The target is a bacterial regulatory protein of the LuxR family, possibly a single domain of it.

Target sequence: MKFTKFIKPELEQIKENANFTEEEERIFSLLCRGFSQKQISTKENLSLRTIEYRVRDIKDKIERTGVFDWMKKNC

Starting minibinder sequence: SNFSLADYAQALLDFARAIGAGDRREIRRLLERFLGQRLSDAEFEKAAAIVIDNVRFAMQGPPTDTDGEFFRRVIEYIARQLQ

Here is the predicted structure of the unmutated complex.
Amino acid sequence: MKFTKFIKPELEQIKENANFTEEEERIFSLLCRGFSQKQISTKENLSLRTIEYRVRDIKDKIERTGVFDWMKKNC
Amino acid sequence: SNFSLADYAQALLDFARAIGAGDRREIRRLLERFLGQRLSDAEFEKAAAIVIDNVRFAMQGPPTDTDGEFFRRVIEYIARQLQ
């Protein structure tokens, strides 16, 4: 997966600006801890297909936060 | 910057052990090594708070093949905070 762990200040930028749903926040938290989508599917009792769709939407929301531009300036 | 990504991945584990043991002397030694500088007590307290927070967060999940890149960013962020 292309999803990588974020350091705490990156997480704060994302949490303030991403507007995650409750479900997205749970899945995002697991992704940030390094769980695979298959592991998340098992933990959330959702199909892998459903997790794939949620992760796509989560990534789009993360990109809109500007966190990757912030990382270039601060890391 | 003379550390590899593998060095940073191992450093994450070494910090986790020192943090779990409450070994602040080892945390200071590791920080000074990876930052490449001696730390005042004030600088140490600031750097330690940041590294402890990020290591504890990272250790909540399984190891990943991007842990070295993650920990390099933690160190680089700390270096900027001390400037």
């Amino acid at each position: 997966m292309k999803f990588t762990k974020f350091i705490k200040p990156e997480l704060e930028q994302i949490k303030e600006n991403a507007n995650f749903t409750e479900e997205e926040e749970r899945i995002f938290s697991l992704l940030c801890r390094g769980f695979s989508q298959k592991q998340i599917s098992t933990k959330e009792n959702l199909s892998l297909r459903t997790i794939e769709y949620r992760v796509r939407d989560i990534k789009d929301k993360i990109e809109r936060t500007g966190v990757f531009d912030w990382m270039k300036k601060n890391c | 910057s003379n550390f590899s990504l593998a060095d940073y991945a191992q450093a994450l584990l070494d910090f986790a052990r020192a943090i779990g043991a409450g070994d602040r002397r080892e945390i200071r030694r590791l920080l000074e090594r990876f930052l490449g500088q001696r730390l005042s007590d004030a600088e140490f307290e600031k750097a330690a708070a940041i590294v402890i927070d990020n290591v504890r967060f990272a250790m909540q999940g399984p190891p990943t093949d991007t842990d070295g890149e993650f920990f390099r960013r933690v160190i680089e962020y700390i270096a900027r905070q001390l400037q």

Every structure here is a prediction, and each verdict on binding is computed from those structures rather than measured.

What happens when the binder's Asp53, in helix 3, is changed to Ile?

Result: The candidate is predicted to bind worse than the starting design, which remains the baseline. Asp53 forms a salt bridge with target Lys8, whereas the uncharged Ile can only rest against that lysine. Contacts with target Lys5 and Gly34 also drop away. Hydrophobic contact seems a poor substitute for the charge pair.

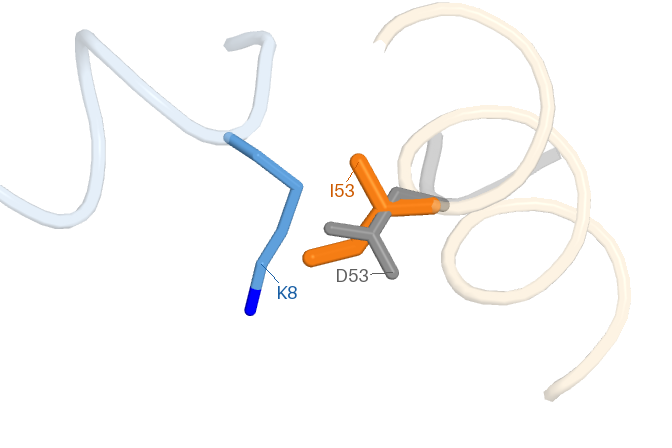
Asp53 to Ile beside target Lys8, with the old side chain in gray, the new one in orange and the target in blue. These views use one predicted model apiece and draw its polar contacts as dashes; only those that persist from model to model count as bonds in the text.

How does the binder fare with Asn54 to Ala, one position along helix 3?

Result: The modelled interaction gets much weaker. Asn54 lies against target Lys8 and hydrogen bonds to its backbone, a bond that the methyl group of Ala cannot make. The candidate cannot be placed reliably on the target, so blaming those missing contacts is an inference.

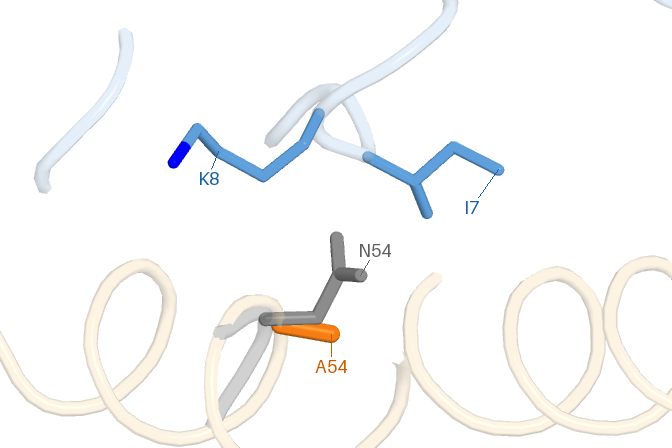
Asn54 to Ala, laid onto the baseline's pose, with target Ile7 and Lys8.

What does Arg80 to Ala do in the binder's helix 4?

Result: This candidate is predicted to bind worse. Arg80 hydrogen bonds to the backbone of target Lys73 and leans on Asn74. Ala makes no lasting contact with the target, probably because it is too short to reach.

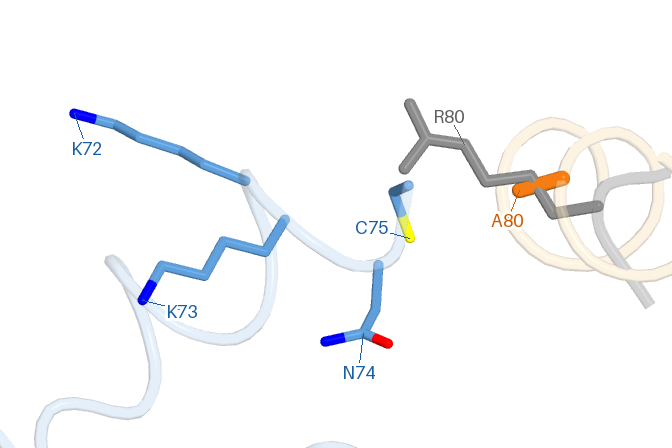
Arg80 to Ala, with target Lys72, Lys73, Asn74 and Cys75.

And what about Arg80 to Gln at the same binder position?

Result: The modelled interaction is weaker than the baseline's. Gln is longer than Ala and can donate hydrogen bonds, yet it too finds no stable partner, and binder Tyr77 loses contact with target Trp70. The position may need the reach of Arg, its positive charge, or both.

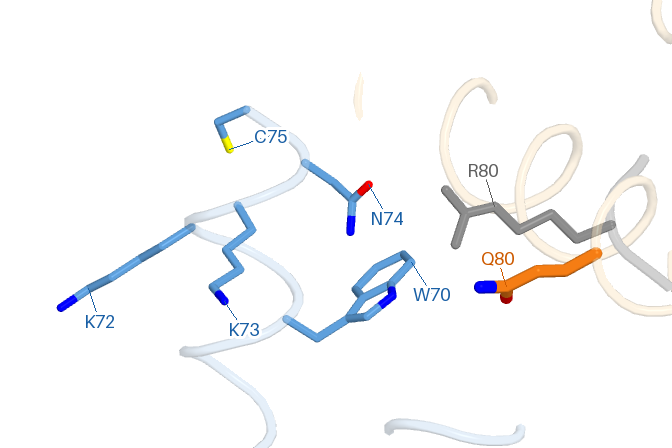
Arg80 to Gln, with target Trp70 and Lys72 through Cys75.

What follows from Ala58 to Pro in the binder's helix 3?

Result: Predicted binding is far worse. The backbone of Ala58 hydrogen bonds to target Lys5, while the Pro candidate yields no trustworthy arrangement of the complex. Proline lacks an amide hydrogen and restricts the backbone, so it may distort this part of the helix.

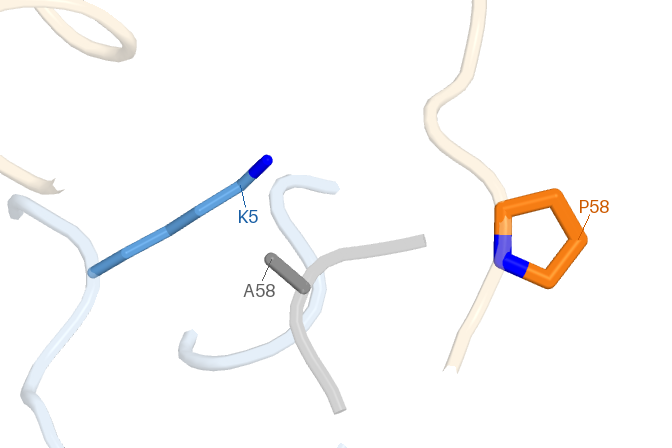
Ala58 to Pro, superimposed on the baseline's pose, with target Lys5.

How does Tyr77 to Gln, in helix 4, affect the binder?

Result: The modelled interaction becomes much weaker. Tyr77 sits against target Ile7, Pro9 and Trp70, a hydrophobic group well suited to an aromatic ring. The smaller, polar Gln probably cannot cover that surface, although the candidate's placement is too uncertain to show what it touches.

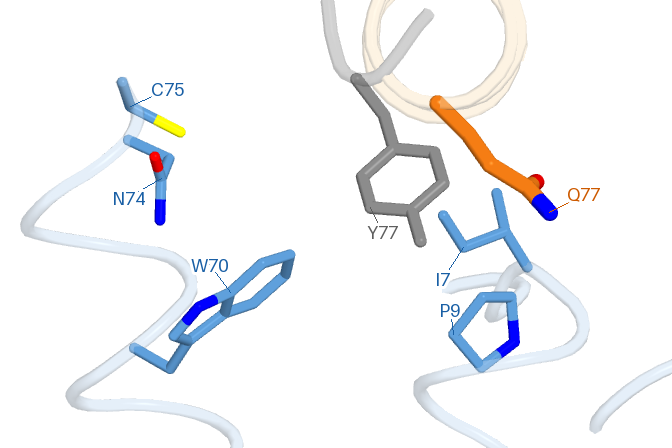
Tyr77 to Gln, with target Ile7, Pro9, Trp70, Asn74 and Cys75.

What is the effect of Gln60 to Ile in the binder's helix 3?

Result: The candidate is predicted to bind worse. Both side chains lie against target Arg33, so the contacts do not explain the difference. A polar amide may simply be a better neighbour for arginine than a branched hydrocarbon.

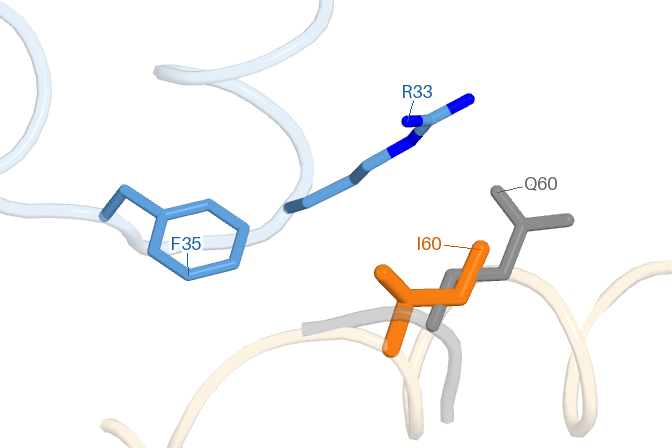
Gln60 to Ile, with target Arg33 and Phe35.

What comes of Thr66 to Asp in the binder's helix 4?

Result: The modelled interaction gets stronger, and this candidate becomes the baseline. Thr66 hydrogen bonds to target Thr4, whereas Asp forms a salt bridge with target Lys2. The new charge pair plausibly drives the gain, though other contacts shift too. For example, binder Thr64 gains a hydrogen bond to target Lys5 while binder Ala58 loses its own, which suggests that the Ala58 bond is dispensable.

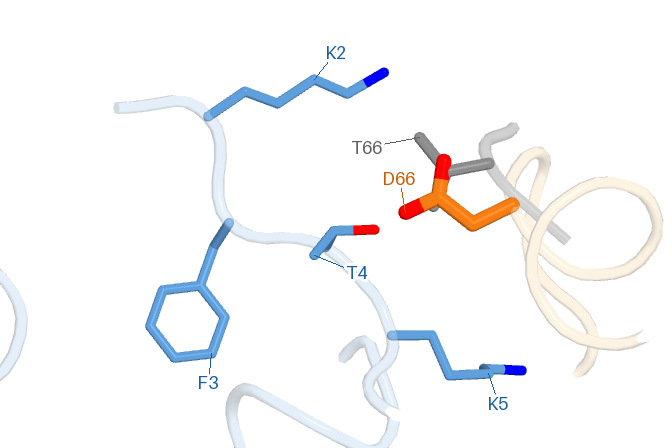
Thr66 to Asp, with target Lys2, Phe3, Thr4 and Lys5.

How does Asp66 to His, at that same binder position, compare?

Result: It is predicted to bind worse, so Asp66 stays. His still touches target Lys2 but has no negative charge with which to form the salt bridge. Nearby, binder Thr64 and Asp67 lose their bonds to target Lys5. Contact with Lys2 alone appears to be worth less than pairing with its charge.

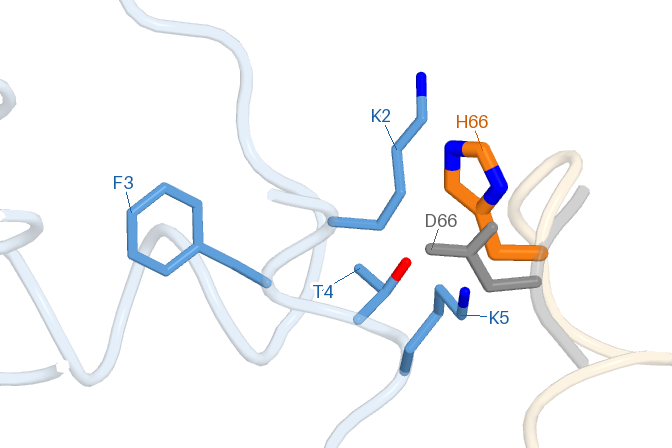
Asp66 to His, with target Lys2 through Lys5.

What happens with Gln37 to Arg, in a loop of the binder?

Result: The candidate is predicted to bind better, and Arg37 joins Asp66 in the baseline. Neither Gln nor Arg is in consistent contact with the target, so any effect is presumably indirect. Elsewhere, binder Phe57 gains contact with target Cys32 and Arg33, and binder Gln60 gains a hydrogen bond to Arg33, while some contacts with target Lys5 disappear. How the edit would cause these shifts is unclear.

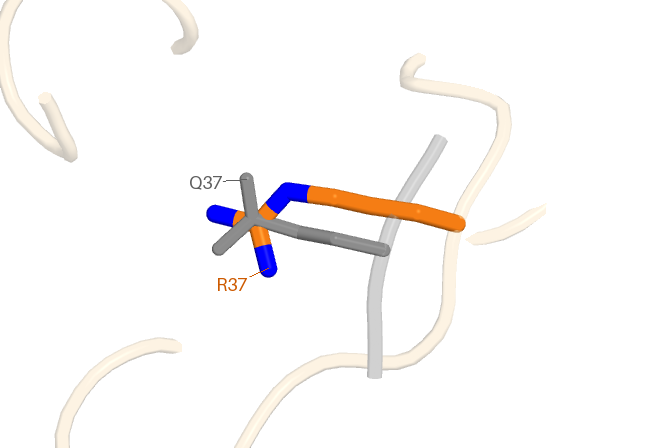
Gln37 to Arg, with no target residue near enough to be drawn.

What does Asn54 to Glu do in the binder's helix 3?

Result: The modelled interaction gets far weaker. Glu keeps the hydrogen bond to the backbone of target Lys8 and adds contact with Ile7, so the local contacts do not account for the drop. Farther off, binder Asp66 loses its salt bridge with target Lys2, while binder Asp67 regains one with target Lys5. The longer, charged side chain may alter how the binder sits.

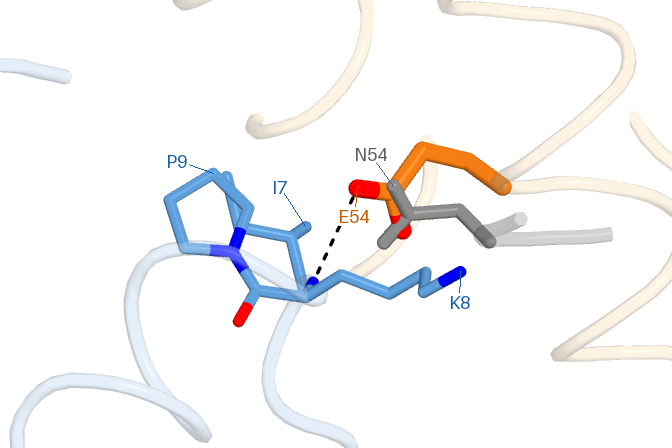
Asn54 to Glu, with target Ile7, Lys8 and Pro9.

How does the binder respond to Asp66 to Asn in helix 4?

Result: Binding is predicted to be worse. In the current baseline, Asp66 has both a salt bridge with target Lys2 and a hydrogen bond to target Thr4. Asn only grazes those residues. Since it is nearly the same shape as Asp but neutral, the comparison points to the negative charge as the useful feature.

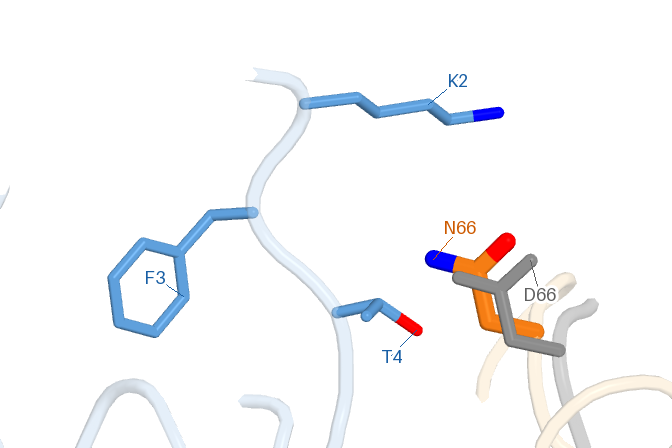
Asp66 to Asn, with target Lys2, Phe3 and Thr4.

What is the outcome of Arg73 to Glu in the binder's helix 4?

Result: This candidate is predicted to bind much worse. Arg73 forms a salt bridge with target Glu10 and a hydrogen bond to the backbone of target Lys5. Glu makes neither and brings its own negative charge close to Glu10, probably turning attraction into repulsion.

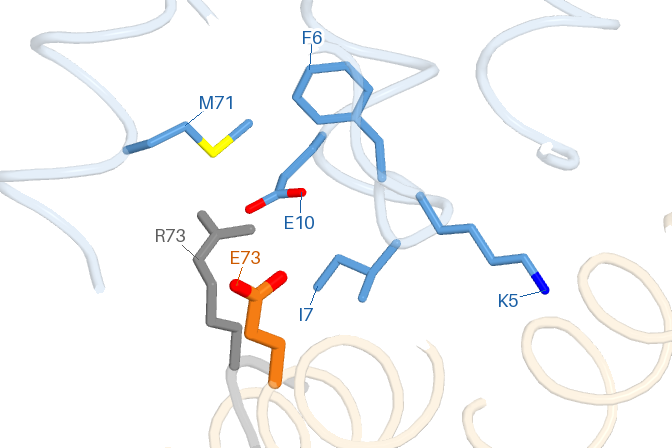
Arg73 to Glu, with target Lys5, Phe6, Ile7, Glu10 and Met71.

What about Asn54 to Trp in the binder's helix 3?

Result: The modelled interaction is much weaker. No dependable complex emerges, but the bulky ring may not fit where Asn meets the backbone of target Lys8. With Ala and Glu also faring poorly, the site seems to call for a compact, neutral side chain that can hydrogen bond.

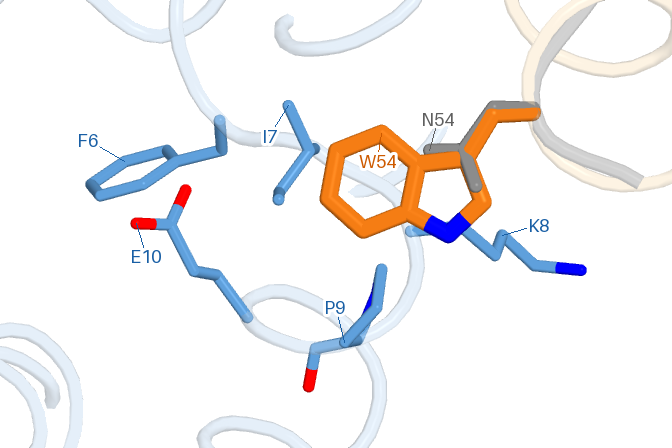
Asn54 to Trp, overlaid on the baseline's pose, with target Phe6 through Glu10.

How does Arg80 to Lys play out in the binder's helix 4?

Result: Predicted binding is essentially unchanged, and the baseline keeps Arg80. Lys lies against target Asn74 and Cys75, just as Arg does in this baseline. Set beside Ala and Gln, it suggests that either long, positively charged side chain will serve.

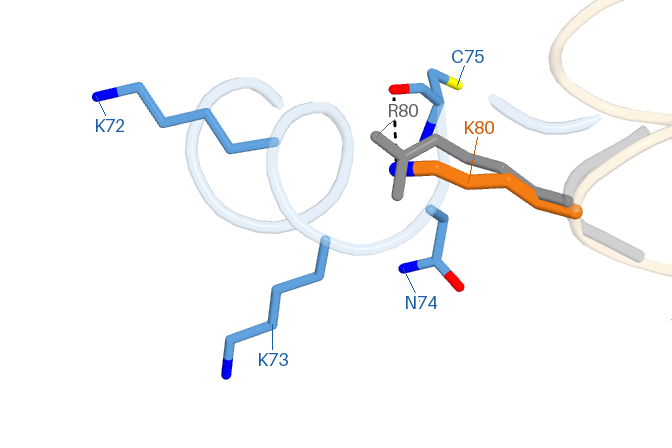
Arg80 to Lys, with target Lys72 through Cys75.

What follows from Ala58 to Arg in the binder's helix 3?

Result: The modelled interaction gets stronger, and Arg58 is carried into the baseline. Ala58 by now has no persistent contact with the target. Arg reaches target Thr4, lying against it and hydrogen bonding to its backbone. It likely helps by adding a long hydrogen bond donor that, unlike Pro, is comfortable in a helix.

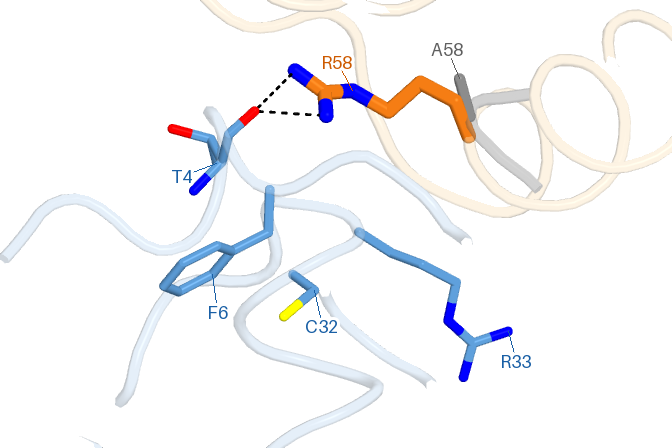
Ala58 to Arg, with target Thr4, Phe6, Cys32 and Arg33.

What does Pro62 to Ser do in the binder loop between helices 3 and 4?

Result: The candidate is predicted to bind far worse, so Pro62 stays. The proline nestles against target Gly34 and Phe35, while Ser gives up both and only brushes target Arg33. The ring probably supplies a nonpolar surface and also holds the loop in shape.

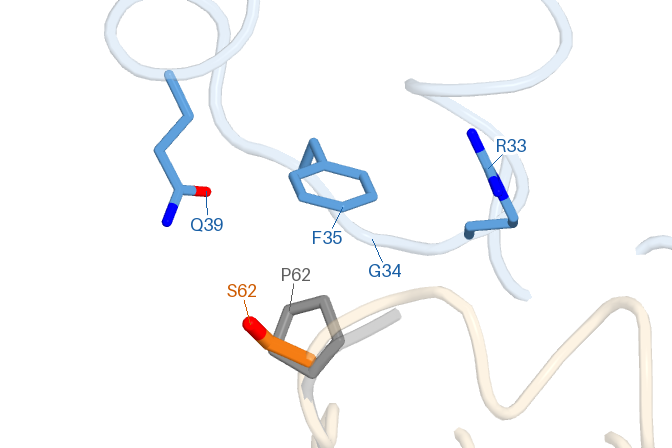
Pro62 to Ser, with target Arg33, Gly34, Phe35 and Gln39.

The best design overall carries Gln37 to Arg, Ala58 to Arg and Thr66 to Asp. It is predicted to bind far better than the starting design, and its interface is modelled with confidence.

Final sequence: SNFSLADYAQALLDFARAIGAGDRREIRRLLERFLGRRLSDAEFEKAAAIVIDNVRFRMQGPPTDDDGEFFRRVIEYIARQLQ

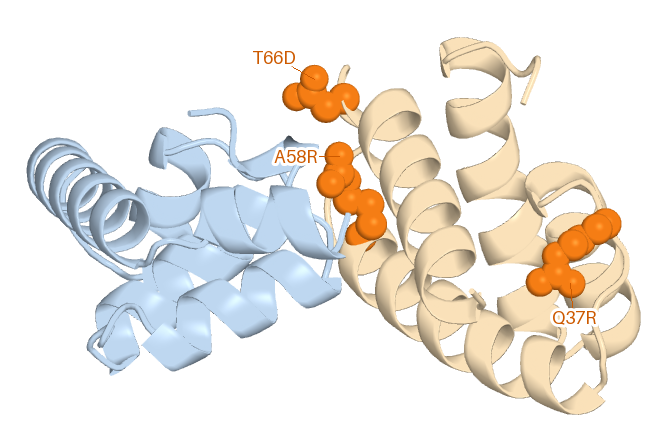
The whole final complex, with the target in pale blue, the binder in pale orange and the side chains that differ from the start as orange spheres.

Against this target, the predictions favor complementary charges: binder Asp53 facing target Lys8, binder Asp66 facing target Lys2, and binder Arg73 facing target Glu10. They also favor side chains that hydrogen bond to the target's backbone, notably the binder's compact Asn54 and long Arg58. Binder position 80 accepts Arg or Lys, position 60 prefers Gln to Ile, and Arg37 is favored without a direct contact to explain it.

For nonpolar contact, the predictions favor rings, with binder Tyr77 on target Ile7 and Pro9, and binder Pro62 on target Gly34 and Phe35. The binder's Phe57, Phe70 and Val74 also line the interface, though no edit tests them. The predictions argue against removing the paired charges, putting Ala or Gln at binder position 80, and especially against an acid at 73, proline at 58, replacing Asn54, or trading the rings at 62 and 77 for smaller polar side chains.